The target was the potassium/proton antiporter regulatory subunit (CPA2 family) from Halobacteria.

Target sequence: MRVFETQVPGVGRRYTLRFPAGGEFVVLLRNDGGRKTYWRENQSVDGDALFEVSESESRKIAEIFDGTYFAPVEDGLREALHDARVRWVEVDDDSPLANRTIRETGIRSRTGVSILAIQRGERTLSTPSPDAEIRPGDVVVVVGTDEAYREFDSYLSGDGHASPT

Starting minibinder, the first parent: SNYRNMTPKEIFELAEELLELRYAFFRTGNKKILREIKRKYAIFLIALAGRDMSEFSKKQRVLFKVAEAHIGKLVLEHAGDN

Predicted starting complex, target first:
Amino acid sequence: MRVFETQVPGVGRRYTLRFPAGGEFVVLLRNDGGRKTYWRENQSVDGDALFEVSESESRKIAEIFDGTYFAPVEDGLREALHDARVRWVEVDDDSPLANRTIRETGIRSRTGVSILAIQRGERTLSTPSPDAEIRPGDVVVVVGTDEAYREFDSYLSGDGHASPT
Amino acid sequence: SNYRNMTPKEIFELAEELLELRYAFFRTGNKKILREIKRKYAIFLIALAGRDMSEFSKKQRVLFKVAEAHIGKLVLEHAGDN
Repeated sequence: MRVFETQVPGVGRRYTLRFPAGGEFVVLLRNDGGRKTYWRENQSVDGDALFEVSESESRKIAEIFDGTYFAPVEDGLREALHDARVRWVEVDDDSPLANRTIRETGIRSRTGVSILAIQRGERTLSTPSPDAEIRPGDVVVVVGTDEAYREFDSYLSGDGHASPT
Repeated sequence: SNYRNMTPKEIFELAEELLELRYAFFRTGNKKILREIKRKYAIFLIALAGRDMSEFSKKQRVLFKVAEAHIGKLVLEHAGDN
């Protein structure tokens, strides 16, 4: 791609982006901060007007083109991207997790909940292996969807029944 | 925005969100989620830079360590991806 720059007296500055595959993208950068854009096949034609944007609008477009634009995450968009929650689960003596390895619990396959870490006293097992044993008194840091947690809560209550108190 | 002025509660919520996004990324493979993880992880690291860990509760410090372990690995493995 070649870039040509021309002063337009009294108006602003014009950039012409000539593509190797053909065509030219033309930007008139006006002195008032506005931008007019055009597409043309070659220098022999005037080109088709595409759009005009303000300075602030052009900054948003530039952010989109370079991949740096981040729209504010709306509550609805956040839930569309994920519905997972982090939870902290205490392991008591009666827990189905107690005295089992992460693999032996089968928690991921049974429920879809993922074990992220085991907190044991002052020690944190930040990336426990599947062979790490869960012990009474541990706090297990987990992540899952609301659906996965319904299955997980049923598992913790015992034999796969809905969780009574 | 000045991310160095984030409150401990805000940083904790960001750590939770990063781990939640990681879970969603592994379920879907959605590259938009990975891109958001990379951006938010940069904010998380800025928010913690030069902070004294004594400002934070035990639970907060544990989650920050867990987030760094999981998210740091994920970002490193996908260095250069978009």

All structures and effects below were predicted by computation, and none was measured in the lab.

Applied to the starting binder, Leu19→Phe was predicted to be highly detrimental to binding. Leu19, in helix 1, had rested against the target's Val86 and Leu116, whereas the variant could not be placed reliably on the target. The site probably suited a branched aliphatic side chain better than a larger, rigid ring.

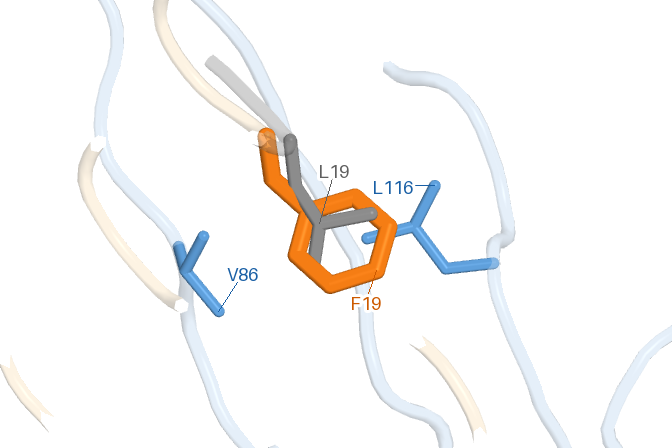
Leu19→Phe beside target Val86 and Leu116, with the old side chain in gray, the new one in orange and target residues in blue. Each close-up shows one of several predicted models, with close polar atoms joined by dashes; the description keeps to bonds found in a majority of the models.

The Lys59→Met variant was expected to bind far less avidly than the parent. In helix 3, Lys59 had lain against target Trp88, and with methionine no dependable binding mode emerged. The two side chains have similar reach, so lysine's charge may have mattered, perhaps through attraction to the aromatic ring.

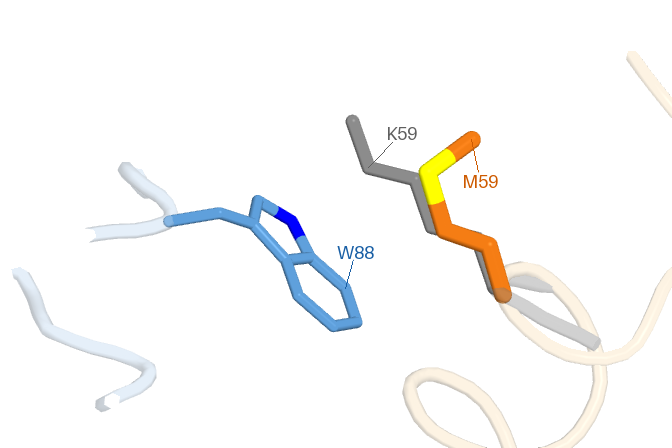
Lys59→Met near target Trp88, with the variant superimposed on the parent's pose.

For Glu16→Val + Arg22→Met, both in helix 1, predicted affinity declined from the parent. Position 16 still met target Val86, and position 22 still only grazed target Leu116. Binder Ala24 gained a contact with target Ala80, but binder Leu19, Tyr23 and Val62 lost theirs with target Val86, Ser114 and Trp88, respectively. Those losses may have outweighed the gain, though neither mutation could be blamed alone.

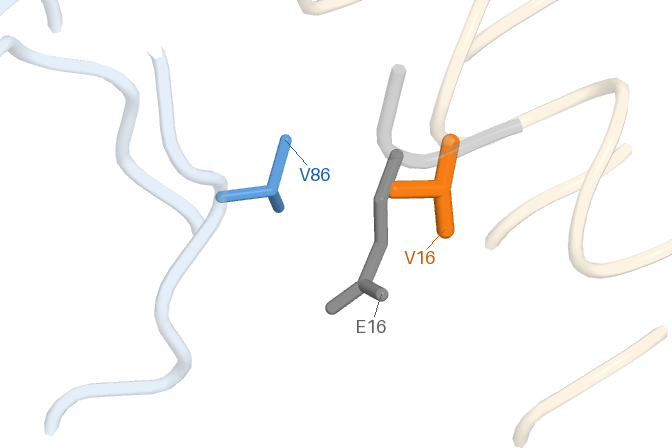
Glu16→Val beside target Val86.

The short version for Lys65→Tyr: much worse predicted binding. Lys65, in helix 3, had only brushed the target's Thr124 and Ser126. Tyrosine packed against both, but binder His70 lost its hydrogen bond to the backbone of target Ser126. The extra packing apparently came at the expense of a more valuable polar contact.

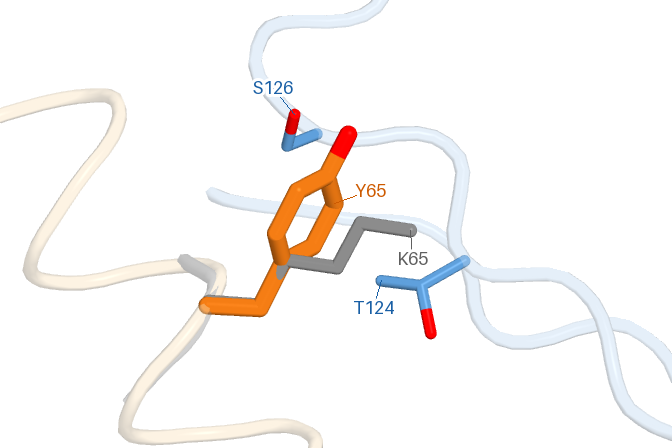
Lys65→Tyr beside target Thr124 and Ser126.

Engineered into the parent, Ala24→Gln + Lys65→Gln loosened predicted binding. Ala24, in helix 1, had lacked a consistent partner, while Gln24 hydrogen-bonded to the backbone of target Ala80 and touched target Ala80, Leu81 and Ala84. Binder Gln65 settled against target Ser126. However, binder Leu19 lost target Val86 and binder Val62 lost target Gln119, suggesting that the new contacts disturbed existing packing.

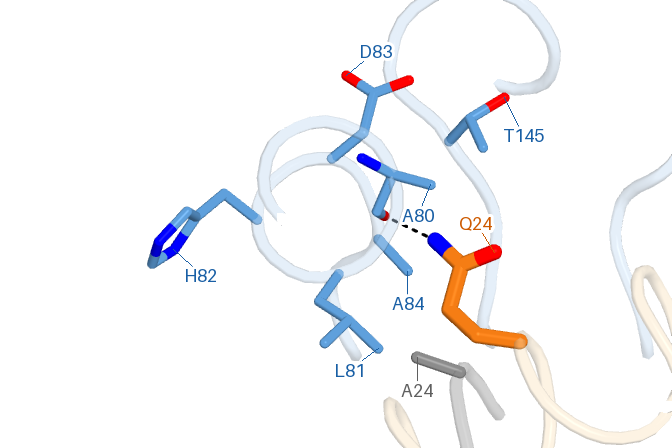
Ala24→Gln with the target stretch from Ala80 to Ala84 and target Thr145.

In helix 3, Leu63→Met was predicted to be detrimental to binding. Both side chains packed against target Trp88, so the contacts did not explain the decline. Methionine's greater flexibility was one possible cost.

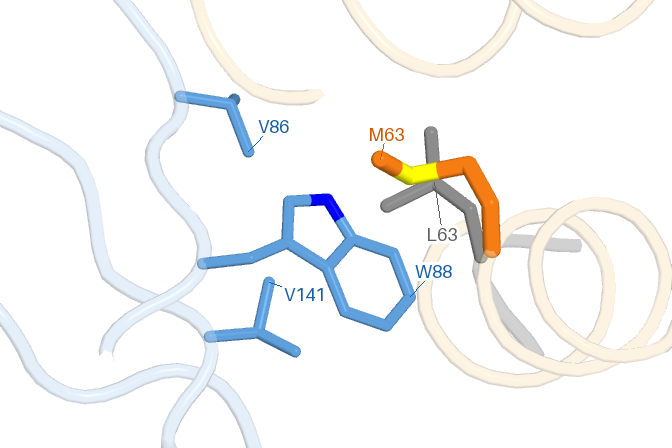
Leu63→Met among target Val86, Trp88 and Val141.

The Val66→Met variant was expected to bind much less avidly than the parent. Val66, in helix 3, had sat on the target's small Ala117, and the variant gave no trustworthy complex. There may have been too little room over this target strand for a longer side chain.

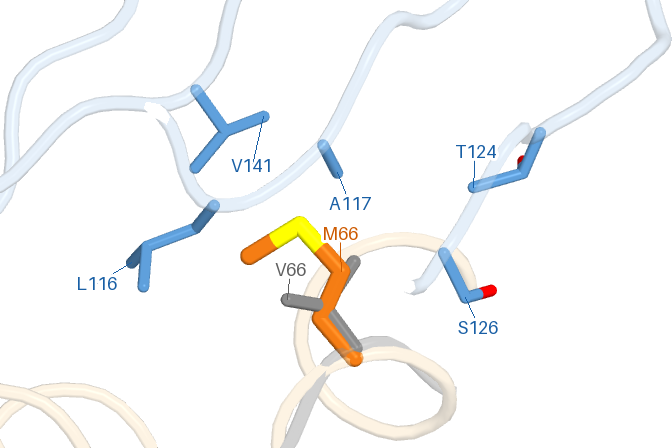
Val66→Met overlaid on the parent's pose, with target Leu116, Ala117, Thr124, Ser126 and Val141.

For Ile33→Val + Arg39→Glu, both in helix 2, computed affinity fell below the parent's. The binder shifted, and Val33 reached target Leu81 where isoleucine had made no stable contact. Arg39 had leaned on target Phe70, but Glu39 found no lasting partner. Arginine generally suits an aromatic face better than glutamate does, a plausible cause that this pair did not isolate.

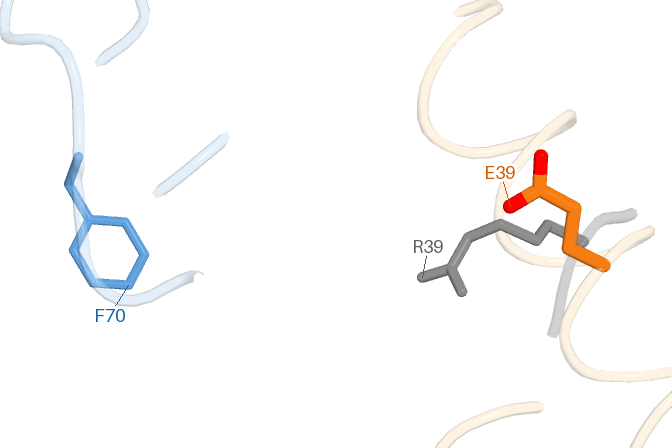
Arg39→Glu near target Phe70.

In short, Leu19→Arg + Ile33→Lys meant much worse predicted binding. Both replaced hydrophobic side chains with positive ones, and no reliable docking was found. Binder Ile33 had not been holding the target, so suspicion fell mainly on placing a charge where Leu19 had met the target's nonpolar Val86 and Leu116.

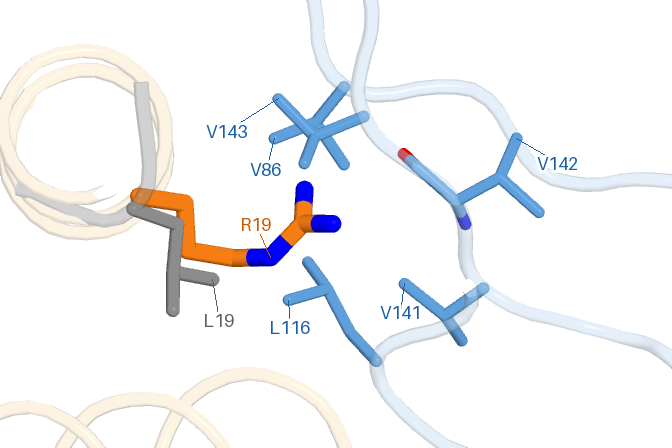
Leu19→Arg overlaid on the parent's pose, with target Val86, Leu116 and Val141 to Val143.

Introduced into helix 1 of the parent, Tyr23→Trp greatly weakened modelled binding. Tyrosine had nestled against the target's Ala84, Ser114, Val143 and Gly144 and hydrogen-bonded to the backbone of its Gly112. Tryptophan kept target Ala84 and Val143 and added Thr145 but gave up the rest, while binder Glu20 stopped packing against target Val86. The site seemed to depend on tyrosine's shape and hydroxyl group.

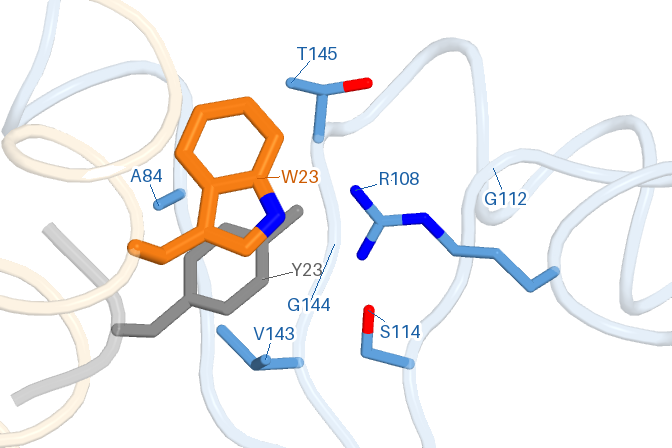
Tyr23→Trp among target residues including Ala84, Gly112, Ser114, Val143, Gly144 and Thr145.

Applied together, Glu36→Asp + Lys65→Tyr were predicted to be strongly detrimental to binding. The shorter Asp36, in helix 2, lost a faint contact with target Val73. Binder Tyr65 again covered target Thr124 and Ser126, and binder His70 again lost its bond to the Ser126 backbone. Since Lys65→Tyr alone had behaved the same way, it probably accounted for most of the damage.

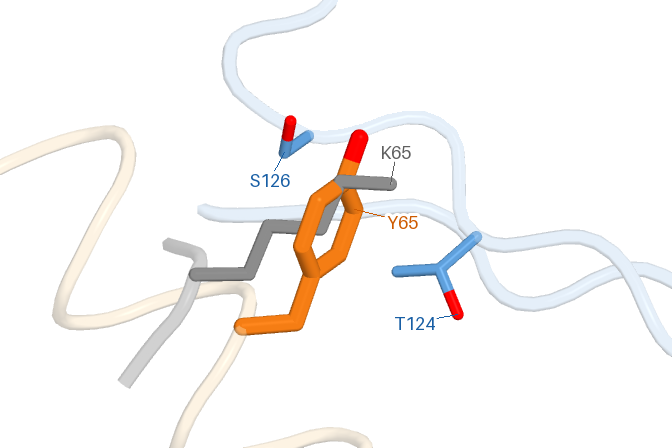
Lys65→Tyr in the double variant, with target Thr124 and Ser126.

The Glu36→Ala variant was predicted to bind more avidly than the parent. Glutamate had only skimmed target Val73, alanine made no persistent contact, and binder Leu19 lost touch with target Val86, so the contacts did not account for the gain. Removing a charge near a nonpolar surface may have helped. This variant replaced the starting design as the parent.

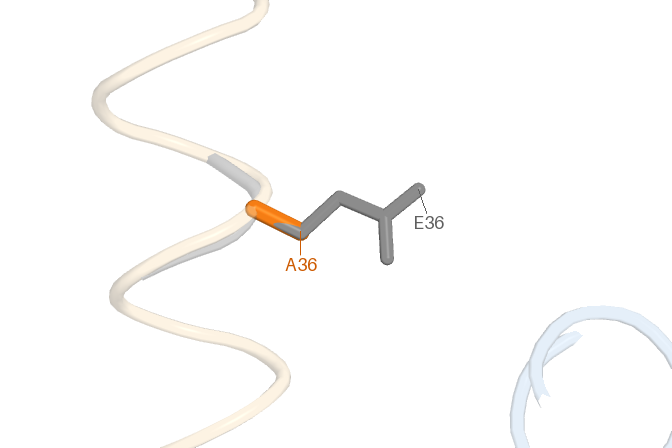
Glu36→Ala with the earlier binder superimposed on the variant's pose and no target residue near enough to draw.

For His70→Gln + Asn82→Lys, predicted affinity dropped relative to the new parent. Gln70, in helix 3, kept the hydrogen bonds to the backbone of target Leu116 and Ser126 but lacked histidine's packing against target Leu116 and Thr127. At the binder's C-terminus, Lys82 lost asparagine's marginal contact with target Glu52. The histidine ring may thus have contributed more than hydrogen bonds, although that mutation was not tested alone.

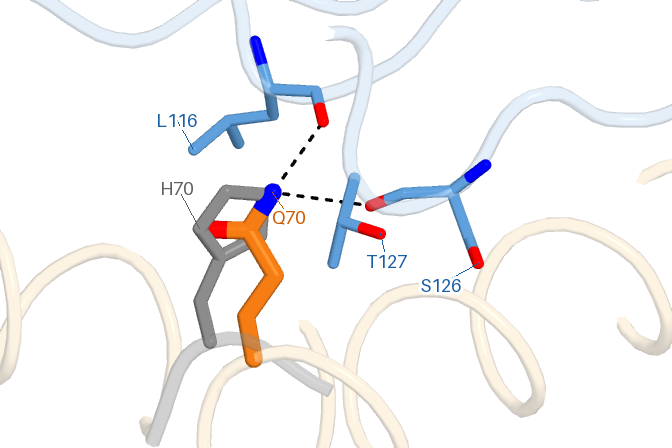
His70→Gln with target Leu116, Ser126 and Thr127.

The short version for Lys59→Ser + Ala79→Val: worse binding was expected. Ser59 still touched target Trp88, while Val79, in the binder's tail, lost a glancing contact with target Ala49. The binder moved, and its Lys65 came away from target Thr124. As with methionine, an uncharged residue at position 59 accompanied a decline, though here the second mutation could have shared the blame.

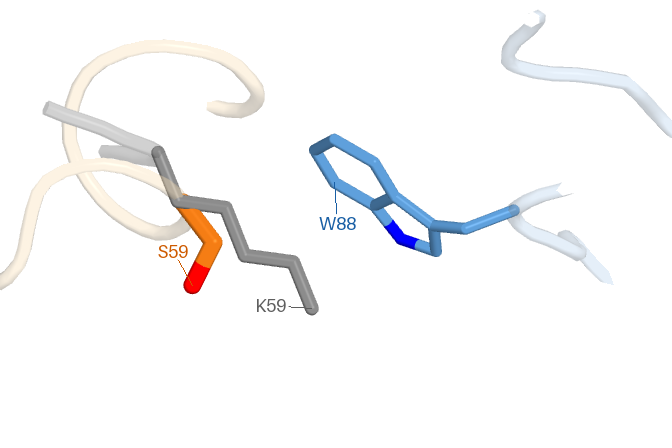
Lys59→Ser beside target Trp88.

Engineered into the parent, Arg4→Ser roughly preserved predicted binding. Arg4, in the binder's N-terminal loop, had scarcely reached target Met1, and serine had no regular partner. The pose changed and binder Leu19 regained target Val86, with no clear net effect. The mutation was not carried forward.

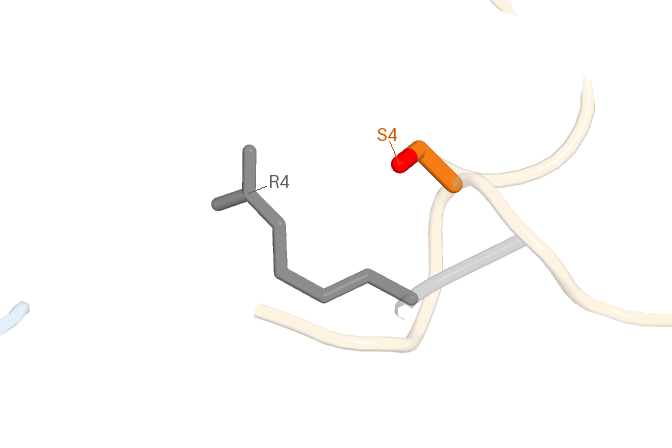
Arg4→Ser with the parent superimposed on the variant's pose and no target residue near enough to draw.

Applied to the same parent, Arg22→Pro + Leu76→Arg was predicted to be very harmful to binding. Neither Pro22 in helix 1 nor Arg76 in helix 3 held the target. The binder shifted, its Tyr23 traded target Ser114 for Thr145, and its Phe12 and Val66 lost target Trp88 and Ser126, respectively. Proline may have distorted the helix bearing Phe12 and Tyr23, although the new charge at position 76 could also have unsettled the fold.

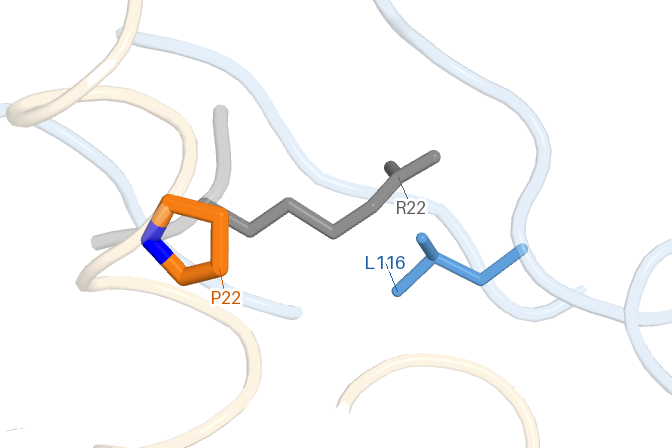
Arg22→Pro near target Leu116.

The Ile43→Val variant was expected to bind about as well as the parent and was not kept. Shortening this helix 2 side chain removed its contact with target Phe65, which therefore appeared to contribute little.

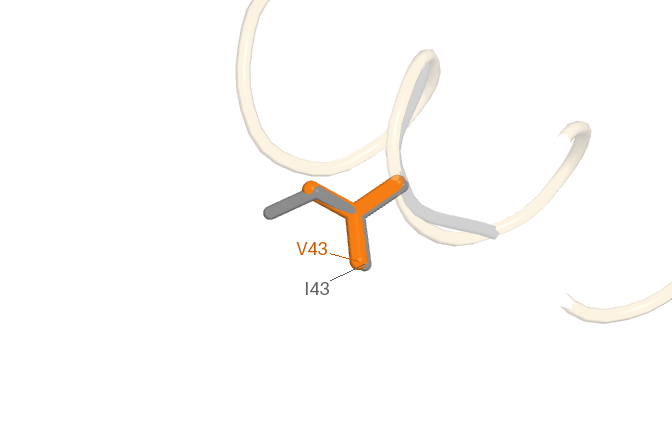
Ile43→Val with the parent overlaid on the variant's pose and no target residue within drawing range.

For Glu20→Ile + Val62→Ile, predicted affinity improved over the parent. In helix 1, Ile20 kept glutamate's contacts with target Ala84 and Arg85 and added Leu81, giving up both packing and a backbone hydrogen bond at target Val86. In helix 3, Ile62 met target Trp88 and Gln119 as valine had. The binder repositioned, bringing its Glu17 onto target Leu81 and its Lys32 onto target Val73. Better nonpolar coverage of Leu81 was a plausible explanation, but the mutations were not separated, and both were kept.

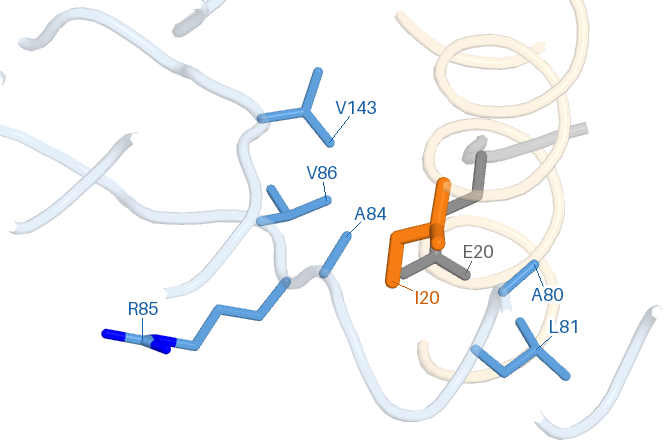
Glu20→Ile among target Ala80, Leu81, Ala84, Arg85, Val86 and Val143.

The best design overall was Glu20→Ile + Glu36→Ala + Val62→Ile. It had a confidently modelled interface and was predicted to bind far better than the starting binder.

Final sequence: SNYRNMTPKEIFELAEELLILRYAFFRTGNKKILRAIKRKYAIFLIALAGRDMSEFSKKQRILFKVAEAHIGKLVLEHAGDN

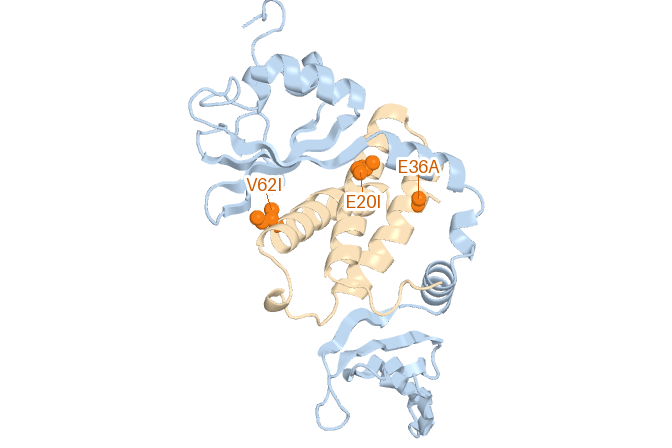
The final complex, with the target in pale blue, the binder in pale orange and side chains that differ from the start as orange spheres.

Overall, the predictions favored a binder whose helices 1 and 3 fitted closely over the target's strands. On the binder, that meant tyrosine at 23 and histidine at 70, each combining ring packing with hydrogen bonding to the target backbone, plus leucine at 19 against target Leu116 and a compact valine at 66 against target Ala117. Target Trp88 was best surrounded by binder Phe12, Lys59, Ile62 and Leu63, while binder Lys58, which was never varied, formed a salt bridge with target Glu122. Nonpolar residues appeared to suit the target's Leu77 and Leu81, a patch met in the final complex by binder Ile20, Leu21 and Ala36.

The predictions disfavored larger side chains at binder positions 19, 23 and 66, tyrosine at 65, and methionine at 59 or 63. Paired mutations also cautioned, less conclusively, against a charge at 19, proline in helix 1, charge reversal at 39 and removing the ring at 70. Added contacts were no guarantee of stronger predicted binding, particularly when they disturbed those of binder Tyr23 or His70.